Side-chain substitutions in a minibinder against an SRPBCC family protein

The target, an SRPBCC family protein from Actinomycetes: MPNLEPGERVLARASGPDGEVSATNRRLIWPDGSIHWYEIERASWDGDAAHLLVTPVATSEHAGPYRLVLNEPTRLVDVVREQVTASVVITRHVPLSGEHGVQVTGRRRADGSLVWNAVVDAALDLDDPQLRTRLDAAITTVRSEIE

The starting minibinder, 73 residues long: MELEELEAKIKINGKEYTLKKAKGKDPDPNYLYIKLSDGVRVRAYFEKDTVVFKVIKDDIVLTYKSKLKRKKR

All structures and binding effects described here were predicted by computer, not measured.

In the starting model, the binder's sixth strand and the preceding loop formed backbone hydrogen bonds with target Trp116, Ala118 and Val120, pairing as strands do in a sheet. Nearby lay the target's helical Leu135 and Ile139 and its loop residues Ala58 and Thr59. Binder Lys54 and Asp59 made salt bridges with target Glu41 and Arg143, respectively. Every substitution below was in the binder.

Round 1. Lys11 to Tyr, Tyr45 to Ile and Thr63 to Leu lowered computed binding relative to the start. Positions 11 and 45 made no lasting contact. Leu63 still lay against target Val119, but its backbone bonds moved from target Ala118 and Val120 to Val120 and Ala122. This slippage, which separated binder Asp59 and Ile60 from target Trp116, may explain the decline.

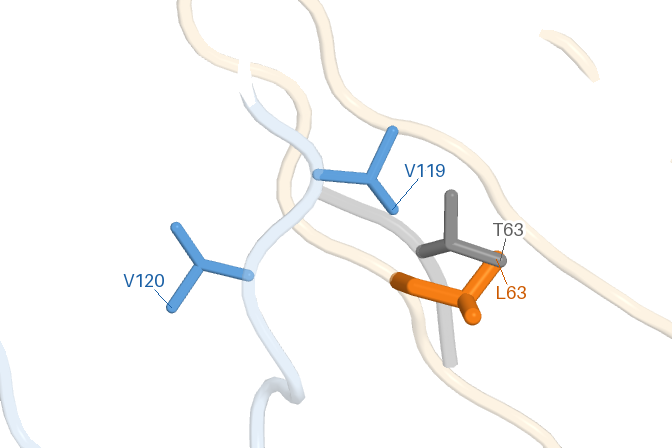
Thr63 to Leu near target Val119 and Val120, with the old side chain gray, the new one orange and target residues blue. Dashes in these pictures mark polar contacts in a single prediction; the text follows the consensus of the predictions, so the two can differ.

Round 2. Pro27 to Glu, Asp58 to Ser and Leu62 to Ala came out behind in the prediction. Ala62 gave up leucine's nonpolar contacts with target Ala118 and Leu135. In the shifted pose, Glu27 reached target His51 and Arg67 but sat near the like-charged Asp46. Either change could have hurt; position 58 still only grazed target Thr59.

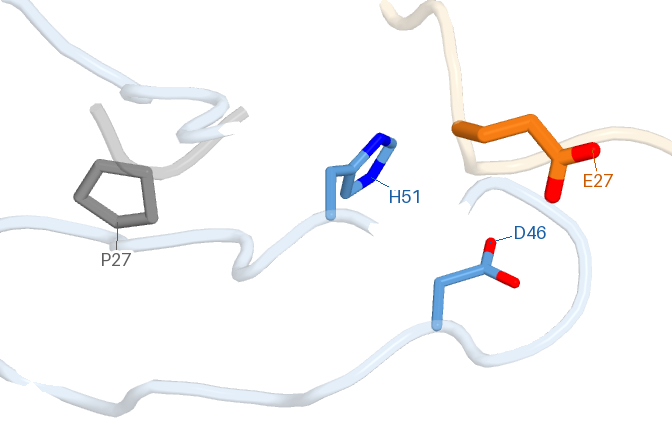
Pro27 to Glu, with target Asp46 and His51.

Round 3. Asn13 to Asp with Thr63 to Leu was predicted to be harmless, and the start remained the running best. Position 13 stayed clear of the target. The strand slipped again and binder Asp59 lost its salt bridge, perhaps offset by binder Tyr31 and Tyr33 meeting target Pro65 and Ala63.

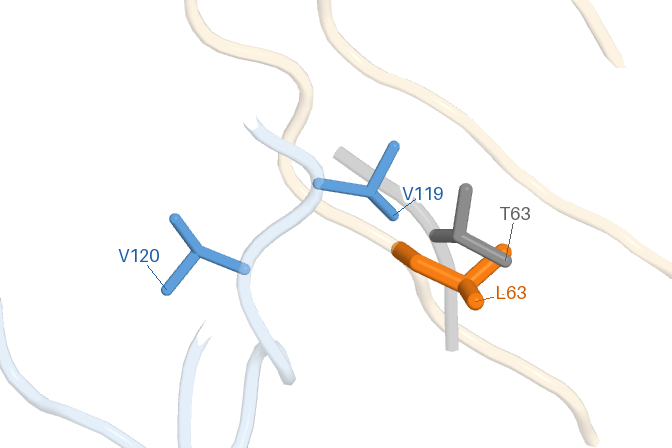
Thr63 to Leu beside target Val119 and Val120.

Round 4. With Thr63 to Leu and Lys67 to Pro, computed binding went down sharply. No reliable pose emerged. Since Leu63 had just been tolerated, suspicion fell on proline, which restricts the backbone, although Lys67 had held no lasting contact.

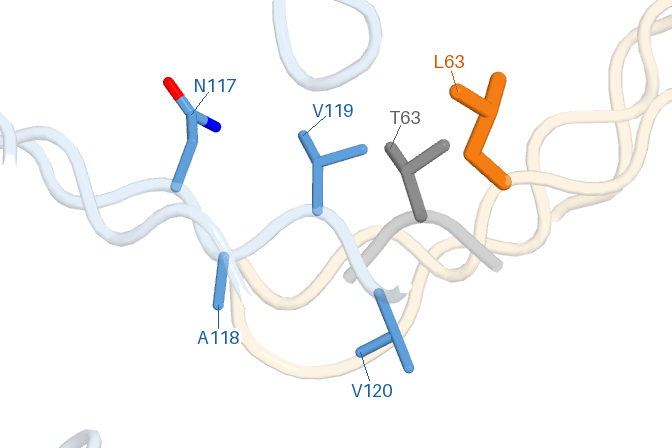
Thr63 to Leu, with target Asn117 through Val120.

Round 5. Lys11 to Tyr, Asn13 to Asp and Ile60 to Leu came out ahead in the prediction and became the running best. Tyr11 now rested against target Leu126 and Arg132, Asp13 brushed target Asp136, and binder Glu16 formed a salt bridge with that arginine. Leu60 kept isoleucine's contacts with target Trp116 and Ile139. The broader interface plausibly helped, but no substitution can be credited alone.

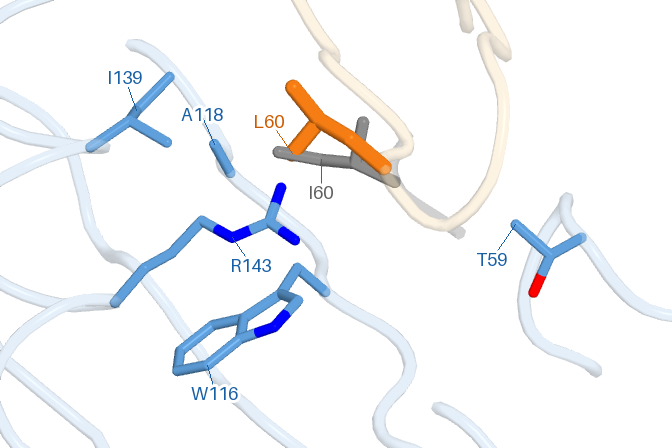
Ile60 to Leu among target Trp116, Ala118 and Ile139.

Round 6. Ile34 to Lys and Ser66 to Gly raised computed binding, and both were carried into the new running best. Neither position held a contact before or after, so the effect was presumably indirect. Binder Pro27 settled against target Gly64, Pro65 and Tyr66, while binder Tyr11 and Glu16 let go of target Arg132.

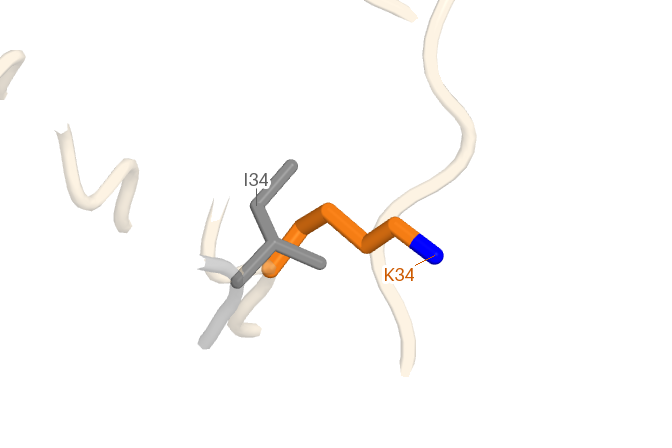
Ile34 to Lys, with no target residue near enough to draw.

Round 7. Lys25 to Gly, Leu32 to Ile and Glu47 to Asn left computed binding about level and were not kept. None engaged the target. Binder Pro27 lost its contacts while Tyr11 gained others with target Leu126, Arg132 and Asp136, suggesting that these outlying patches can compensate for each other.

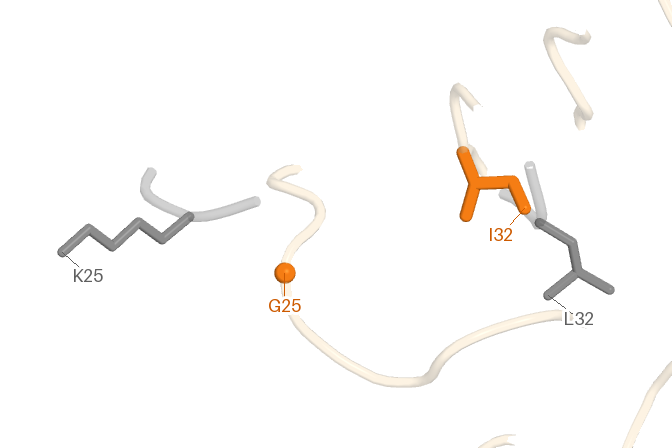
Lys25 to Gly and Leu32 to Ile, with no target residue close by.

Round 8. Asn30 to Tyr with Asp59 to Tyr was predicted to be very harmful. Position 30 left target Pro65. Tyr59 reached target Ile139 but could not replace the salt bridge to Arg143, and its backbone bond moved from target Trp116 to Ala118. Round 3 had lost that bridge harmlessly, so charge was probably not the whole explanation.

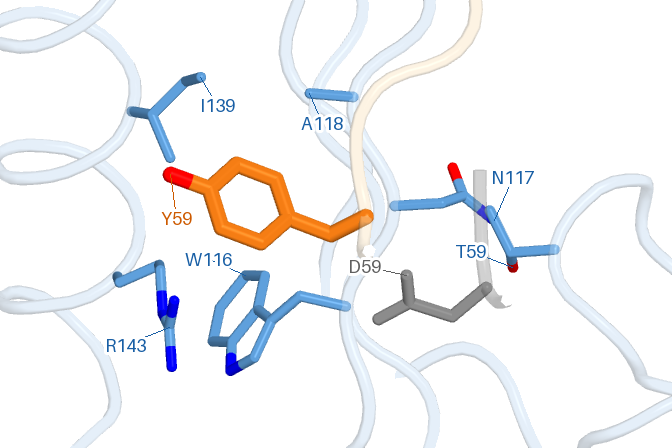
Asp59 to Tyr near target Trp116, Ala118, Ile139 and Arg143.

Round 9. Computed binding fell with Leu62 to Tyr and Thr63 to Asp. Tyr62 kept target Leu135, exchanged Ala118 for Ile139 and hydrogen-bonded to Asp136. Asp63 preserved the strand pairing but brought negative charge near target Glu41, a repulsion that may have outweighed the new bond.

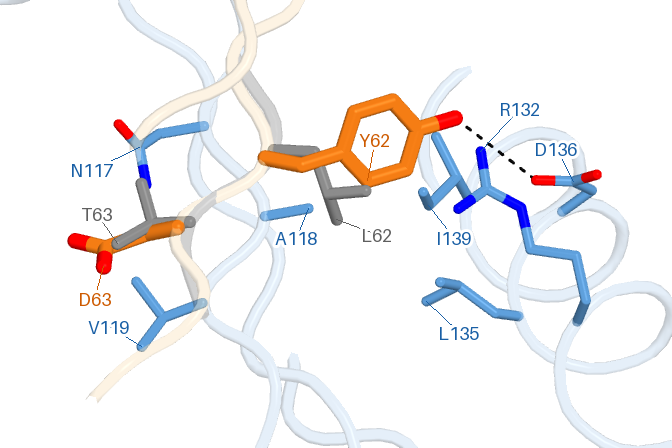
Leu62 to Tyr and Thr63 to Asp, with target Val119, Leu135, Asp136 and Ile139.

Round 10. Pro27 to Thr, Ile56 to Met and Leu60 to Phe finished far behind in the prediction. Thr27 lost proline's hold on the target loop, and Met56 kept target Ala58 but not Thr59. Phe60 added target Ala118 to leucine's partners, yet the design suffered, possibly through those other losses and binder Arg43 leaving target Ala58.

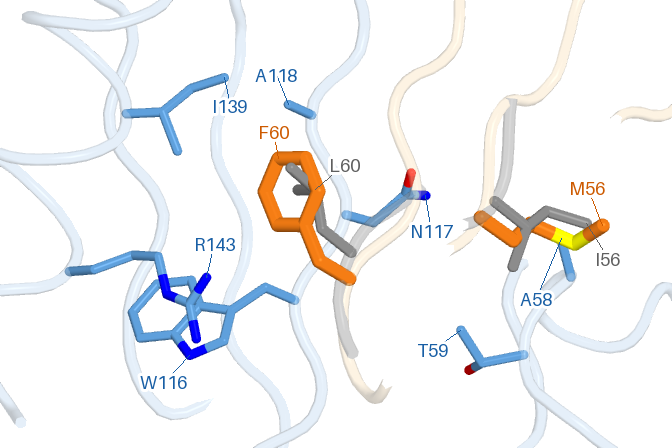
Leu60 to Phe and Ile56 to Met near target Ala58, Thr59, Trp116 and Ile139.

Round 11. Thr63 to Leu and Lys67 to Pro, now made in the current running best, reduced computed binding. Leu63 kept threonine's backbone bonds and additionally touched target Ala58 and Thr59, but the pose shifted and binder Pro27 came away. Pro67 made no contact, so any harm from it was presumably conformational.

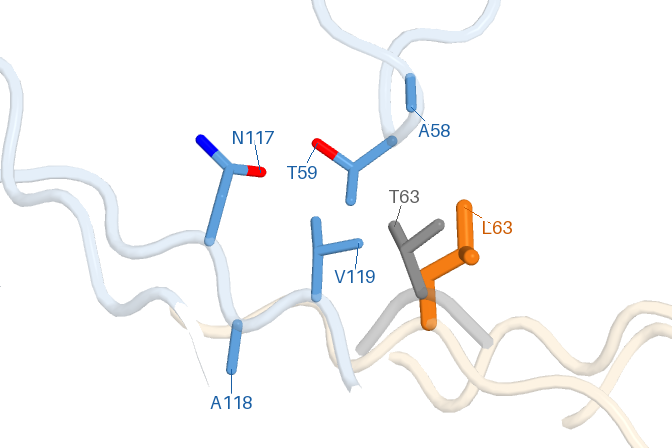
Thr63 to Leu between target Ala58, Thr59 and Val119.

Round 12. Pro29 to Leu and Ile56 to Met sent computed binding far down. Leu29 lost proline's light touch on target Ala63 and Gly64, and binder Pro27 also disengaged. Met56 again missed target Thr59, suggesting that branched isoleucine fits here better than flexible methionine.

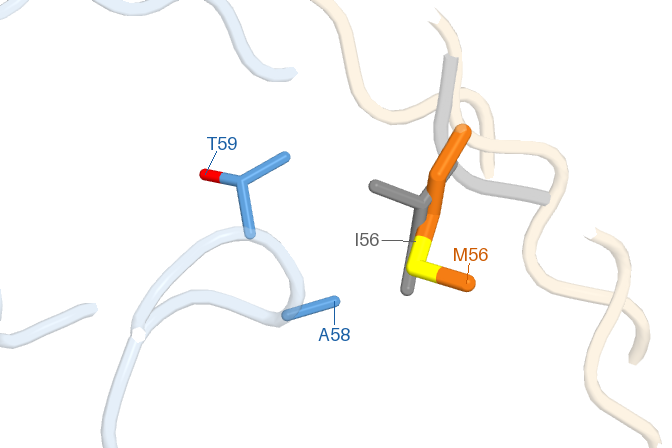
Ile56 to Met beside target Ala58 and Thr59.

Round 13. Tyr45 to Ile with Thr63 to Leu made no clear predicted difference and was not kept. Position 45 remained uninvolved, and Leu63 reproduced threonine's contacts. As the pose shifted, binder Pro27 detached while Tyr11 and Glu16 regained target Arg132, apparently another even trade.

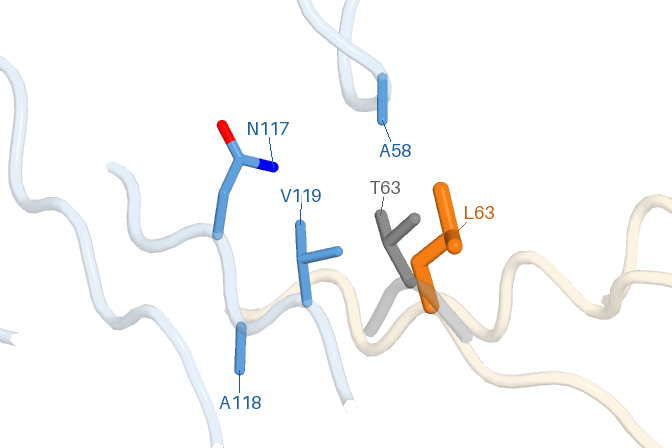
Thr63 to Leu, with target Ala118 and Val119.

Round 14. Pro27 to Leu and Lys71 to Ile were together predicted to be harmful. Position 71 touched nothing either way. Leu27 lost target Gly64, Pro65 and Tyr66, and binder Asn30 lost target Pro65. Leucine is also nonpolar, so proline's rigid shape may be what suited this loop.

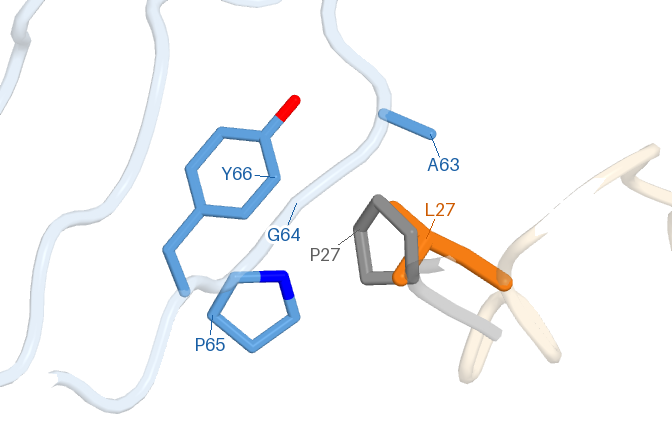
Pro27 to Leu near target Ala63 through Tyr66.

Round 15. Arg43 to Val and Leu62 to Trp came out far behind in the prediction. The complex could not be modelled confidently. Valine cannot donate arginine's side-chain hydrogen bond to the backbone of target Ala58, and tryptophan may be too bulky for leucine's place between target Ala118 and Leu135.

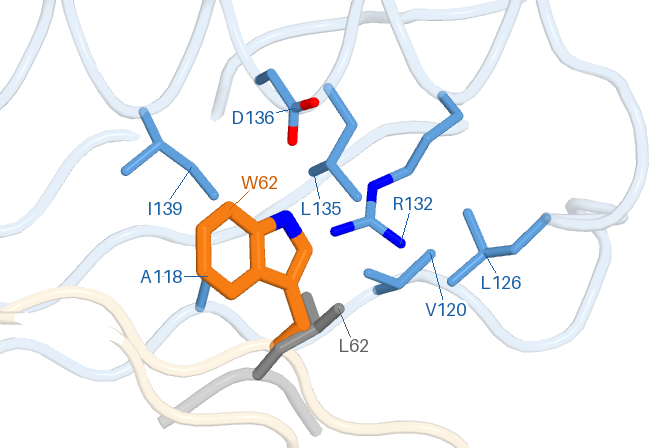
Leu62 to Trp laid onto the earlier pose, with target Ala118, Leu135 and Ile139.

Round 16. After Pro27 to Tyr and Tyr64 to Glu, computed binding dropped steeply. There was no dependable pose to inspect. Tyr64 had covered target Val120 and Leu126, a nonpolar surface likely to disfavor glutamate, and the proline that met the target loop was gone too.

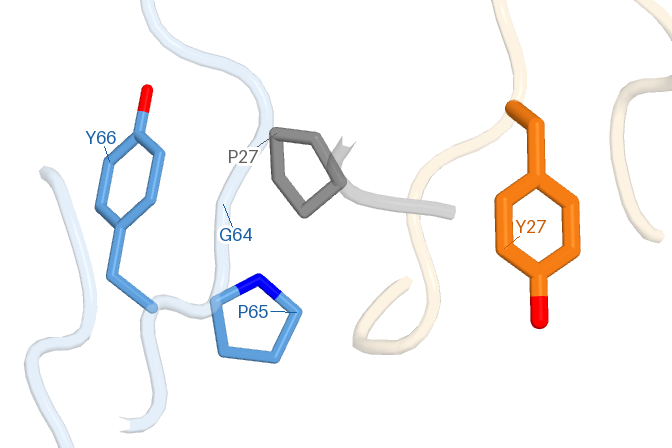
Pro27 to Tyr laid onto the earlier pose, with target Gly64, Pro65 and Tyr66.

Round 17. Pro27 to Thr, Ile56 to Trp and Val61 to Tyr were predicted to be severely harmful. The binder's placement became uncertain. Ile56 and Val61 had both rested against target Ala58 and Thr59, so two large rings may have crowded that spot, on top of the loss of Pro27.

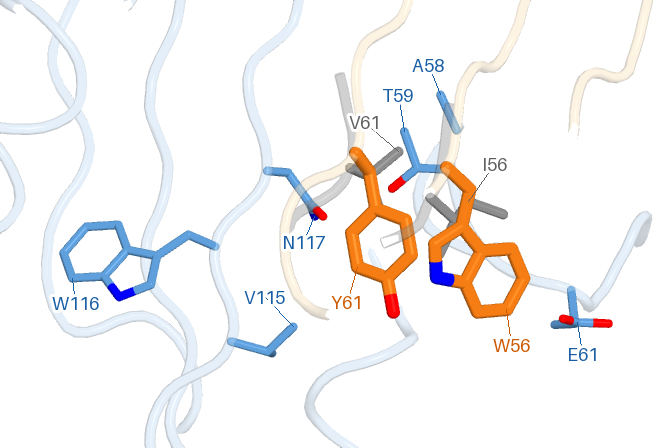
Val61 to Tyr and Ile56 to Trp near target Ala58, Thr59 and Asn117.

Round 18. Asn30 to Leu, Lys54 to Ser and Val61 to Lys greatly lowered computed binding. No trustworthy pose resulted. Serine could not keep the salt bridge to target Glu41, and Lys61 put a long, charged chain where compact valine had fitted. Asn30's contact with target Pro65 was also at stake.

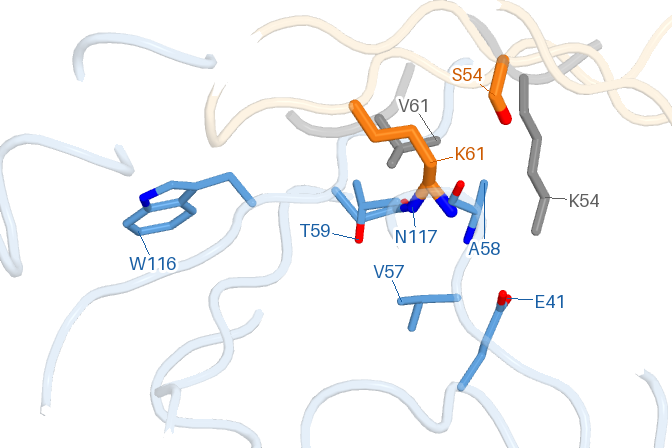
Val61 to Lys and Lys54 to Ser, with target Glu41, Ala58 and Thr59.

Round 19. Pro29 to Ala, Arg41 to Gly and Leu60 to His ended far behind in the prediction. The pose was again unresolved. Polar histidine probably suited target Trp116 and Ile139 poorly. Binder Pro29 and Arg41 had only skimmed the target, but replacing them might have loosened their loop and strand.

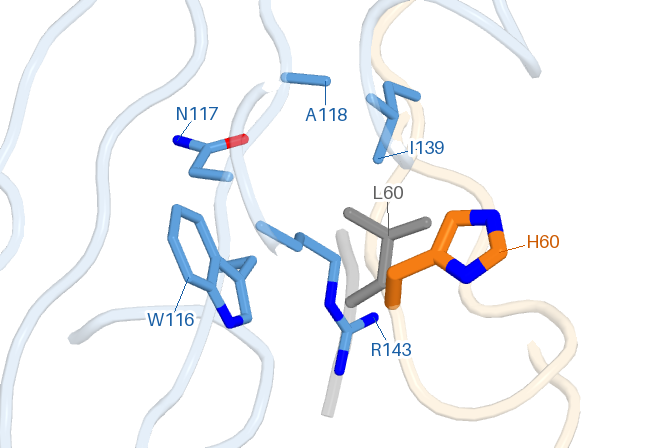
Leu60 to His laid onto the earlier pose, with target Trp116, Ile139 and Arg143.

The best design overall came from round 6, combining Lys11 to Tyr, Asn13 to Asp, Ile34 to Lys, Ile60 to Leu and Ser66 to Gly. It came out far ahead of the start in the prediction, with a confidently modelled interface.

Its sequence: MELEELEAKIYIDGKEYTLKKAKGKDPDPNYLYKKLSDGVRVRAYFEKDTVVFKVIKDDLVLTYKGKLKRKKR

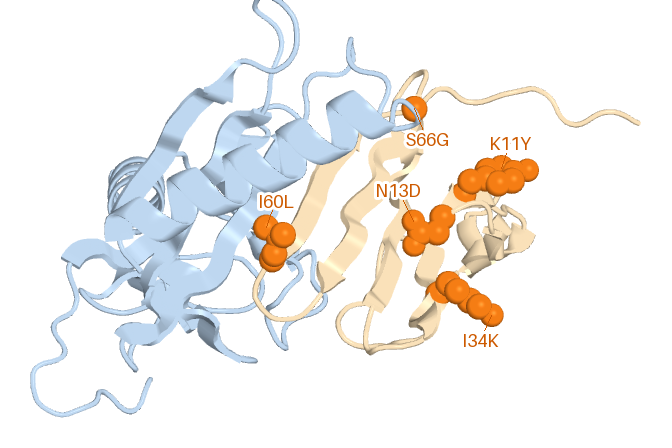
The final complex, with the target pale blue, the binder pale orange and side chains that differ from the start as orange spheres.

For this target, the predictions favor a binder whose residues 59 to 63 pair with the backbone of target Trp116, Ala118 and Val120. On one face, they favor medium-sized nonpolar side chains at binder 60 and 62, against target Trp116, Ile139 and Leu135, and Tyr64 over target Val120 and Leu126. On the other, they favor branched Ile56 and Val61 against target Ala58 and Thr59, and uncharged Thr63 on target Val119, where leucine was sometimes tolerated.

Around this core, they favor binder Lys54 and Asp59 opposite target Glu41 and Arg143, binder Arg43 at the backbone of target Ala58, and binder Pro27 and Asn30 against the target's Pro65 loop. Because substitutions came in groups, these preferences are inferences. The predictions argue against tryptophan at binder 56 or 62, methionine at 56, alanine at 62, histidine at 60, tyrosine at 59 or 61, charge at 61, 63 or 64, proline at 67, and replacing Pro27 or Pro29.